Nanobody swaps against a PNKP phosphatase domain-containing protein

The target is the polynucleotide kinase PNKP phosphatase domain-containing protein, and the binder is a nanobody; residues are numbered sequentially along each chain.

Target sequence: MIYFVDLDFTITDPTHRLTKMPTENLDKVESWIEYNKACGGDSPIYDVIRVINALSDNGHLIYILTGRSSHAYMETIDWLISNGVCFDKIFMRGRTDSRKDYHIKLEVIKSFDKDEVVGVFEDNPEVIKVLRENGYRVFDVGNHKDKTRADIANHGHD
Starting binder sequence: QVQLVQSGGGLVQAGGSLRLSCAASVRIDSRFYLGWYRQAPGKQRELVADIVNDDMTNYADSGKGRFTISRDNAKNTVYLQMNRLKPEDTAVYYCHALRWGRDPGEAWGQGTQVTVSS

A model of the two together, with the target as the first chain:
Amino acid sequence: MIYFVDLDFTITDPTHRLTKMPTENLDKVESWIEYNKACGGDSPIYDVIRVINALSDNGHLIYILTGRSSHAYMETIDWLISNGVCFDKIFMRGRTDSRKDYHIKLEVIKSFDKDEVVGVFEDNPEVIKVLRENGYRVFDVGNHKDKTRADIANHGHD
Amino acid sequence: QVQLVQSGGGLVQAGGSLRLSCAASVRIDSRFYLGWYRQAPGKQRELVADIVNDDMTNYADSGKGRFTISRDNAKNTVYLQMNRLKPEDTAVYYCHALRWGRDPGEAWGQGTQVTVSS
């Protein structure tokens, strides 16, 4: 059975690189490249990673599903390996795909039979809402009461 | 340990085609990132094309519409088909593999010269 797993603020803490977020052209993939490629410095969110690895150990498929553009594939995969994340596939935003995260993620999840998908680990309220409206189970790992996180205010741009 | 052995390449006239091959020493499955990179004299190594999960392909603008990355699971081989070659495609081409899961690894091929004469 498949579990989809988001990266930023789900199994990675990107706080150290929030200063690299673009201030202009937030709807352009290119604006986010520097921010995304700095992901090698992210802190792991061990509590969620331990759950993901337990699911993998029990024979489930772990599919990483992120709004980061594929410009950051190497940095992302290196981070996942270095932090011992057990995953089977990774899906990233295309290099020219400027759609909102919920569009990209829903398109990927819908390409699998609904019977194969157990659910999605996610932190982004807009993505969570859209996935639930489309009949998917979501394991909400976000702390939505902490509004000091600038990336939540700008999530629709990556 | 993943080892990559490249073949193909050589001298071709502008407008011609070449297919580069890169054979892996281990079974290639969905737990692989596979990419083709190139480096021209005096320039930094740059991505040409990559494939992830055996079906997600990406192309750099320099080869978009002319180059195709593909894989043959039976032969544990990744290919770069290069059509309508231009003199500016002249470079050393490298294949790259990054494997994750229980036996992670990284490898680069030895490099293959491609020379496109005008």

No laboratory binding data stand behind what follows: structures and outcomes alike are computed.

Trial 1 makes three swaps in the starting binder, Ser30Ile/Tyr33Trp/Val52Thr. Computed binding goes down sharply, and the template stays as it was. In the template, Ser30 and Tyr33 sit in the first binding loop (CDR1), Ser30 against the target's Lys89 and Tyr33 against its Met74 and Ile77. Val52, in the second loop (CDR2), rests on the target's Tyr73. The variant's placement is too uncertain to read new contacts from. Threonine may suit position 52 less well because it puts a polar group where a greasy side chain met an aromatic ring, but the trio can't be untangled.

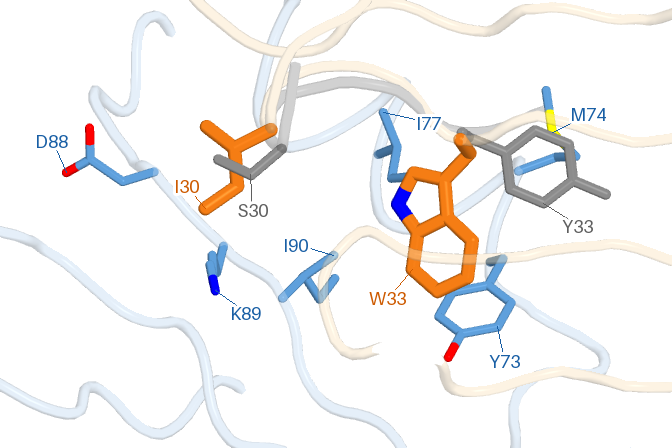
Ser30Ile and Tyr33Trp, laid onto the earlier pose, near the target's Tyr73, Met74, Ile77 and Lys89; old side chains are gray, new ones orange and target residues blue. Here and below, any dashes link polar atoms that lie close in one sampled model; only those that persist from model to model count as bonds in the text.

Trial 2 tests Asn53Phe/Met56Asn/Trp100Arg on the same template. The variant is predicted to bind far more weakly, so nothing carries forward. Trp100, in the third loop (CDR3), lies among the target's Ile77, Ile81, Phe87 and Ile90. Asn53, in CDR2, touches the target's Lys89, and its side chain hydrogen-bonds to the backbone of Ile90. Met56 makes only light contact with Tyr73, Ile90 and Met92. No trustworthy pose shows where the replacements go. A charged arginine is probably a poor substitute for tryptophan in such greasy surroundings, though the other two swaps may share the blame.

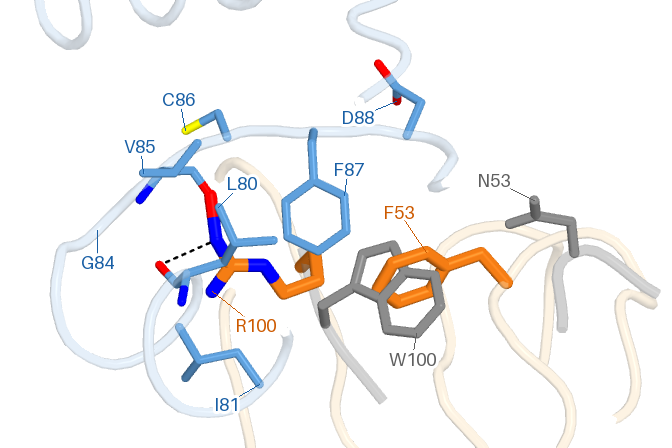
Asn53Phe and Trp100Arg, with the target's Ile81, Phe87 and Asp88 among the residues drawn.

Trial 3 combines Arg31Ser/Asn58Val/Pro104Leu. It underperforms the template in silico by a wide margin, and the template is kept. Arg31, in CDR1, forms a salt bridge with the target's Asp88. Asn58 in CDR2 grazes Tyr73 and Arg95, while Pro104 in CDR3 grazes Ile81. The variant's own contacts can't be read with confidence. Serine carries no charge to pair with Asp88, which is a plausible part of the loss, but not one this trial isolates.

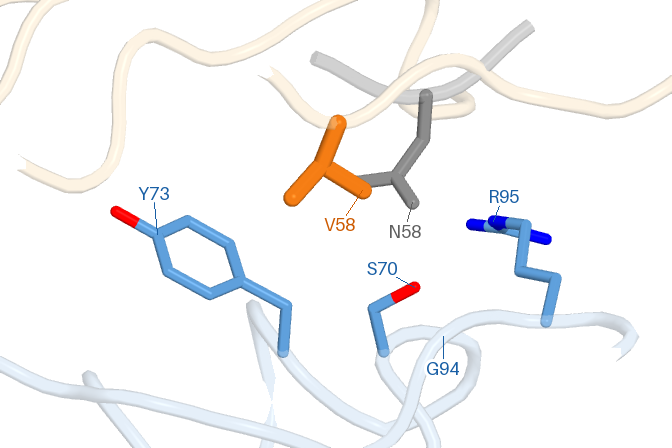
Asn58Val beside the target's Ser70, Tyr73, Gly94 and Arg95.

Trial 4 is a single swap, His96Tyr, in CDR3. Computed binding hardly moves, and the template stays in place. His96 makes only slight contact with the target's Met74, and the new tyrosine finds no lasting contact at all. With so little at stake on either side, a flat result is unsurprising.

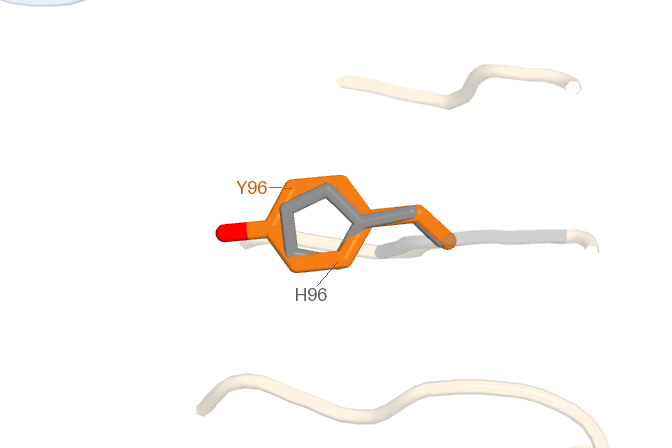
His96Tyr, with the old binder laid onto the new pose; no target residue is close enough to be drawn.

Trial 5 changes Asn53 alone, to aspartate: Asn53Asp. The variant is predicted to bind more weakly, a plain loss though not among the steepest, and the asparagine stays. This is the residue that touches the target's Lys89 and hydrogen-bonds to the backbone of Ile90. Aspartate is almost the same size, so the likely issue is the exchange of a neutral amide for a negative charge, even with a lysine nearby. The new pose is too unsure to show what becomes of the hydrogen bond.

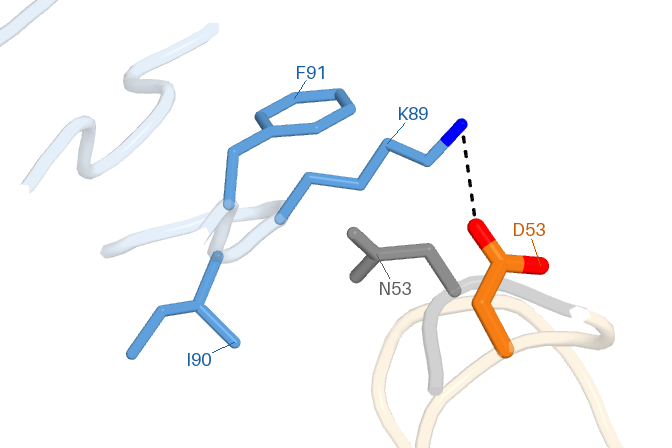
Asn53Asp beside the target's Lys89, Ile90 and Phe91.

Trial 6 brings together Asn53Phe/Trp100Phe/Pro104Gly. Computed binding goes down sharply, leaving the template unchanged. Phenylalanine at 53 can't make the side-chain hydrogen bond that asparagine makes to Ile90's backbone, a likely contributor. Trp100Phe keeps an aromatic ring but a smaller one, and Pro104Gly removes the side chain that brushed the target's Ile81. How much each costs is unknown, since the variant has no dependable pose.

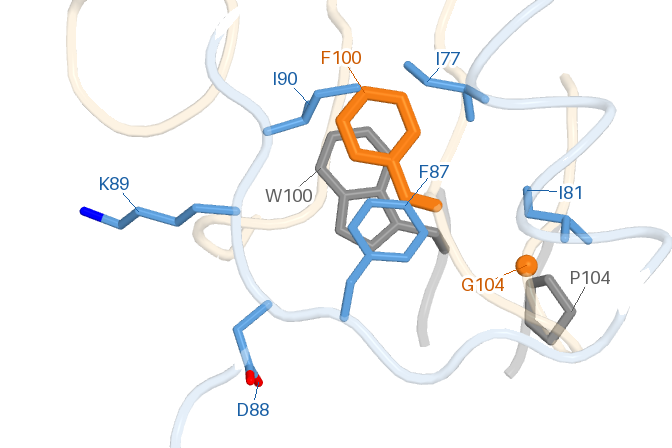
Trp100Phe and Pro104Gly, laid onto the earlier pose, near the target's Ile77, Ile81, Phe87 and Ile90.

Trial 7 makes one swap, Asp50Trp, in CDR2. It underperforms the template in silico by a large margin and is dropped. Asp50 has only a faint contact with the target's Tyr73, so lost contact alone doesn't explain so big a fall. Tryptophan is much bulkier and uncharged, and may simply be hard to house here. The modelled pose is too doubtful to confirm that.

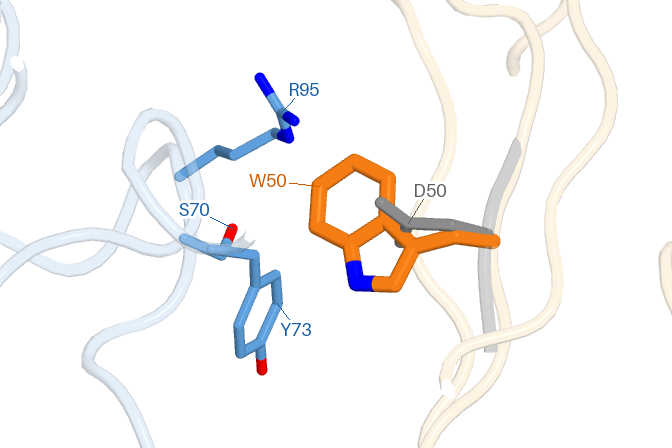
Asp50Trp, laid onto the earlier pose, near the target's Ser70, Tyr73 and Arg95.

Trial 8 applies Val52Ile/Met56Asp/Trp100Phe. This variant outperforms the template in silico by a clear step, and all three swaps carry forward. Ile52 still lies on the target's Tyr73 and now also reaches Ile77 and Ile90, as its larger greasy side chain might allow. Asp56 hydrogen-bonds to Tyr73. Phe100 keeps Ile81 and Phe87, gives up Ile77 and Ile90, and meets Asp88. Elsewhere, Tyr37 gains contact with Met74, Asn58 a hydrogen bond to Ser70, and Gly101 a backbone-to-backbone hydrogen bond with Phe87, while Ser30 leaves Lys89. The gain belongs to the group; no single swap can claim it.

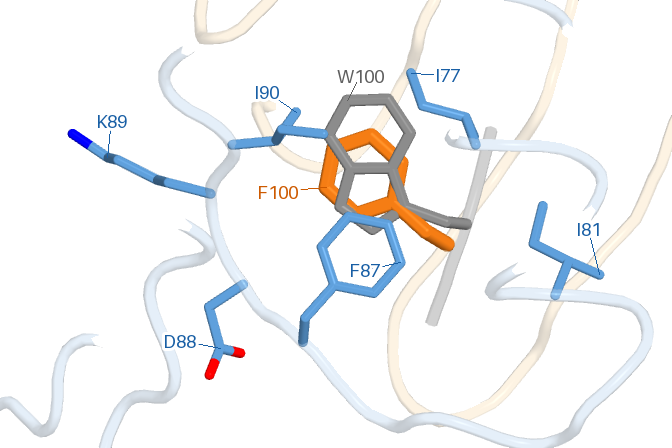
Trp100Phe near the target's Ile77, Ile81, Phe87, Asp88 and Ile90.

Trial 9 works on that new template with Ile52Val/His96Tyr/Phe100Trp, two of which restore starting residues. Computed binding goes up again, clearly, and the trio becomes part of the template. Trp100 regains the target's Ile77 and Ile90, keeps Ile81 and Phe87, and its side chain hydrogen-bonds to the backbone of Phe87 and Asp88. Tyr96 rests on Met74, as His96 did in this template, and Val52 is back to touching Tyr73 alone. There are costs: Asp56 loses its hydrogen bond to Tyr73, Asn58 its contact with Arg95, and Leu98 its contact with Met74. The broader contacts of tryptophan probably help, but the trial doesn't separate them from the other changes.

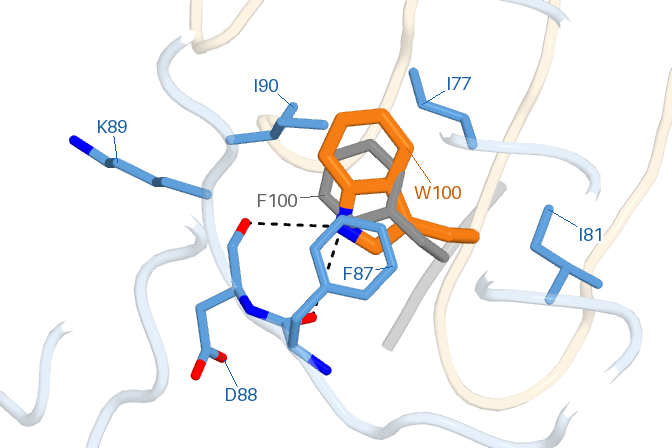
Phe100Trp near the target's Ile77, Ile81, Phe87, Asp88 and Ile90.

Trial 10 tries Tyr33Arg/Asp56Arg/Tyr96Val. The variant is predicted to bind far more weakly, and the template holds. The new contacts look respectable: Arg33 forms a salt bridge with the target's Asp78, and Arg56 lies on Phe91. Yet Tyr33 had covered Tyr73 and Ile77, and Val96 no longer holds the contact Tyr96 made with Met74. One reading is that a new charge pair doesn't repay the lost aromatic contacts.

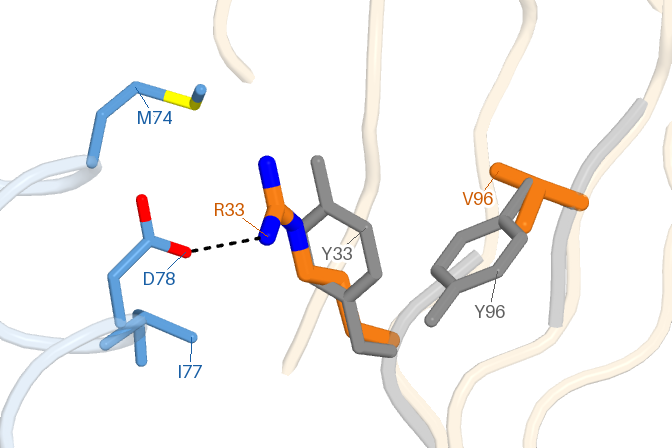
Tyr33Arg and Tyr96Val, with the old binder laid onto the new pose, near the target's Met74, Ile77 and Asp78.

Trial 11 combines Tyr33Val/Asn53Phe/Leu98Tyr. Computed binding drops steeply, and none of the three is kept. Tyr33 contacts the target's Tyr73 and Ile77, Asn53 holds Lys89 and the backbone of Ile90, and Leu98 in CDR3 sits on Ile77 and Ile81. Valine is smaller than tyrosine and has no ring to cover those residues, which may account for part of the fall. The variant's pose is too uncertain to say more.

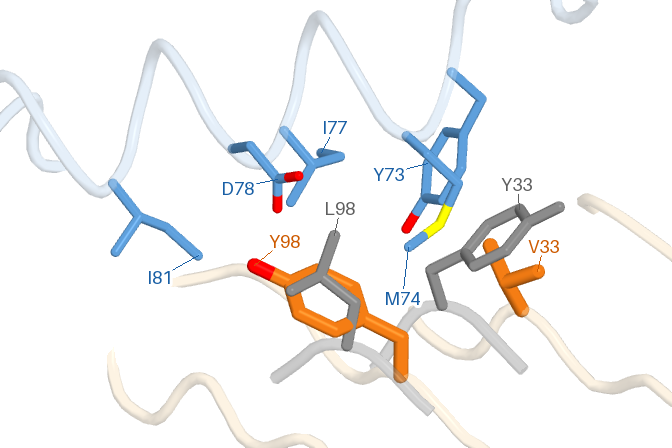
Tyr33Val and Leu98Tyr near the target's Tyr73, Met74, Ile77 and Ile81.

Trial 12 introduces Arg31Asn/Asn53Thr/Tyr96Ala. It underperforms the template in silico by a wide margin, so the template stands. Asn31 replaces the salt bridge to Asp88 with a side-chain hydrogen bond to that residue's backbone. Thr53 finds no stable contact, so both the touch on Lys89 and the hydrogen bond to Ile90 are gone. Ala96 still meets Met74, and Tyr33, Asn58 and Leu98 each pick up a contact, but Trp100 loses its hydrogen bond to Phe87's backbone. The losses at 31 and 53 plausibly outweigh the small gains.

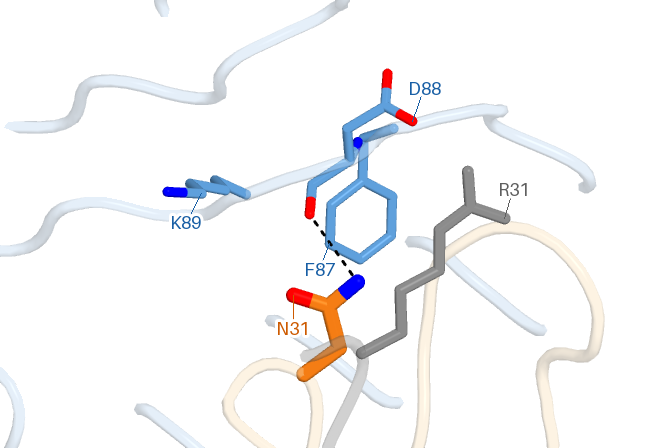
Arg31Asn near the target's Phe87, Asp88 and Lys89.

Trial 13 swaps three contact residues, Tyr33Phe/Val52Phe/Trp100Met. The result is a steep fall in computed binding, with no change to the template. Tyr33Phe removes only a hydroxyl, Val52Phe adds bulk against the target's Tyr73, and Trp100Met gives up the aromatic ring. Methionine also can't make the side-chain hydrogen bonds that Trp100 makes to the backbone of Phe87 and Asp88, a likely part of the loss. No reliable pose is available to apportion it.

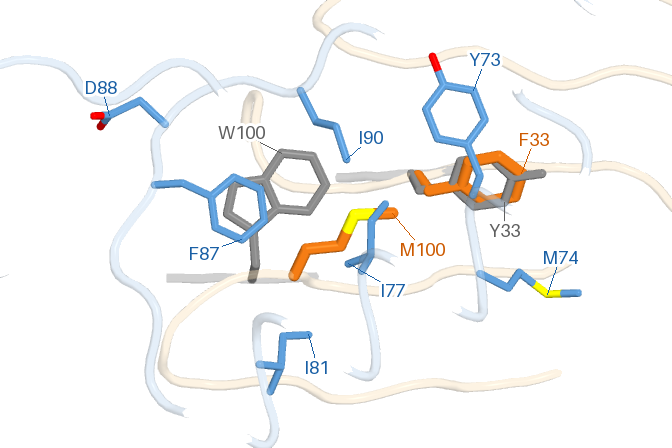
Tyr33Phe and Trp100Met, laid onto the earlier pose, near the target's Tyr73, Ile77, Ile81, Phe87 and Ile90.

Trial 14 pairs two CDR2 swaps with one in CDR3: Asn58Val/Tyr59Ser/Trp100Leu. The variant is predicted to bind much more weakly and is set aside. Asn58 and Tyr59 touch the target only lightly, both near Arg95, whereas Trp100 is a central contact. Leucine is greasy but smaller, and lacks the means to hydrogen-bond, so position 100 is the likelier source of trouble. That remains a guess, because the new contacts can't be resolved.

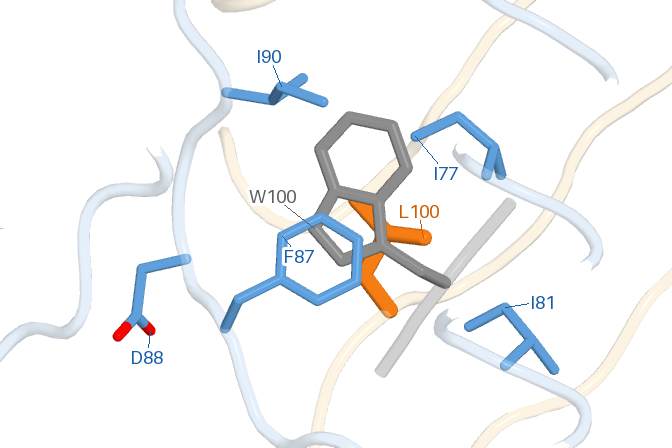
Trp100Leu near the target's Ile77, Ile81, Phe87, Asp88 and Ile90.

Trial 15 returns to position 53 with a single swap, Asn53Ile. Computed binding goes down sharply, and Asn53 remains. Isoleucine is greasy and can't form the side-chain hydrogen bond to the backbone of the target's Ile90, which fits the loss. The variant's pose is too vague to test this directly.

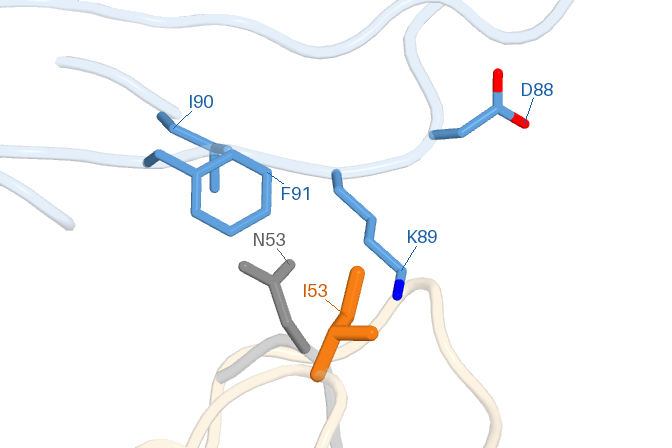
Asn53Ile, laid onto the earlier pose, near the target's Asp88, Lys89, Ile90 and Phe91.

Trial 16 makes another lone change there, Asn53Gly. This too underperforms the template in silico by a large margin, and the template is unchanged. Glycine has no side chain, so it can offer neither the contact with Lys89 nor the side-chain hydrogen bond to Ile90. Its placement, again, isn't settled.

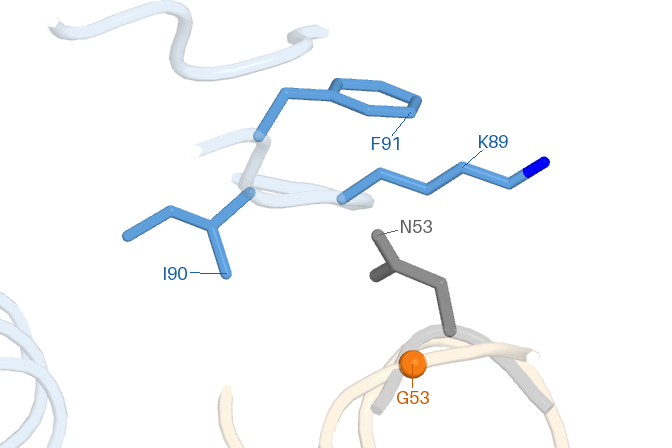
Asn53Gly near the target's Lys89, Ile90 and Phe91.

Trial 17 swaps Asp56Gln alone, in CDR2. The variant is predicted to bind more tightly, by a clear step, and glutamine enters the template. The contacts don't explain why: Asp56 only brushes the target's Tyr73, and Gln56 only brushes Phe91. The swap removes a negative charge and lengthens the side chain, but which of these matters is open.

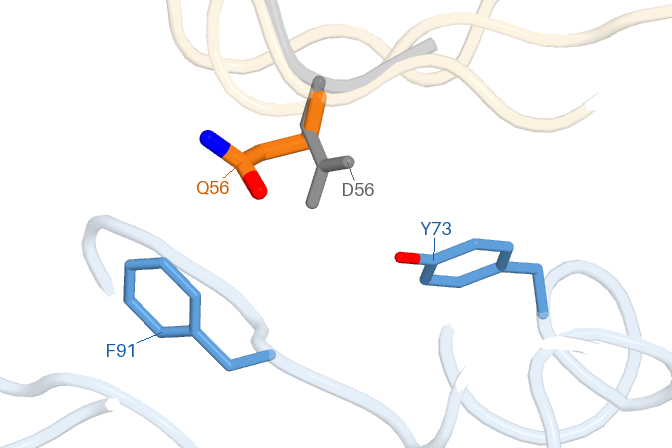
Asp56Gln near the target's Tyr73 and Phe91.

The variant from trial 17 is the overall best, with computed binding far above the starting binder's. It differs from the start at just two positions, Met56Gln and His96Tyr.

Final binder sequence: QVQLVQSGGGLVQAGGSLRLSCAASVRIDSRFYLGWYRQAPGKQRELVADIVNDDQTNYADSGKGRFTISRDNAKNTVYLQMNRLKPEDTAVYYCYALRWGRDPGEAWGQGTQVTVSS

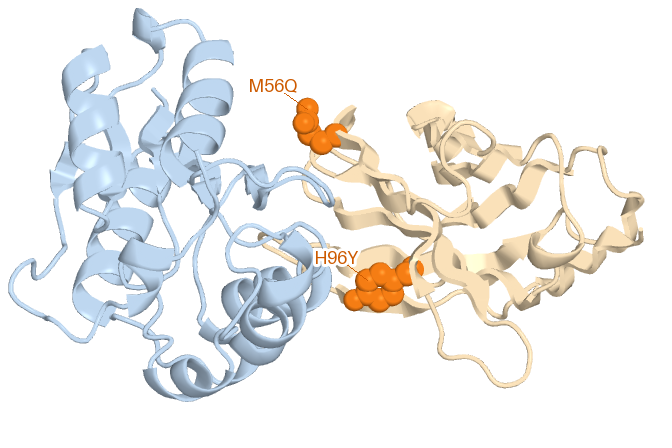
The whole final complex, with the target pale blue, the binder pale orange, and the side chains that differ from the start shown as orange spheres.

The predictions favor a binder that sets a broad aromatic residue against the target's greasy patch of Ile77, Ile81, Phe87 and Ile90. Trp100 fills that role and adds hydrogen bonds to the backbone of Phe87 and Asp88. Arginine, methionine and leucine there all appear in losing groups; phenylalanine appears in one losing and one winning group, so it looks tolerable rather than ideal.

Asn53 has the firmest support. Aspartate, isoleucine and glycine each lose on their own, so this spot seems to want a neutral, polar side chain that can reach Ile90's backbone beside Lys89.

Other positions carry more doubt, because their swaps came in groups. Tyr33 is best left as tyrosine, over Tyr73 and Ile77, and Arg31 as a positive partner for Asp88. Position 52 suits a modest greasy side chain, valine or isoleucine, against Tyr73; threonine and phenylalanine appear only in losing groups. Leu98 and Pro104 add greasy contacts with Ile81 and are worth keeping. Tyr96 rests on Met74 in the final binder, though His96Tyr alone did nothing for the starting one.

At position 56, glutamine beats aspartate in a direct comparison, for reasons the contacts leave unclear. What to avoid is bulk at Asp50, charge in place of Trp100, and any casual change to Asn53. One untested weak point remains: the binder's Glu106 lies close to the target's Asp78, and two like charges there may repel.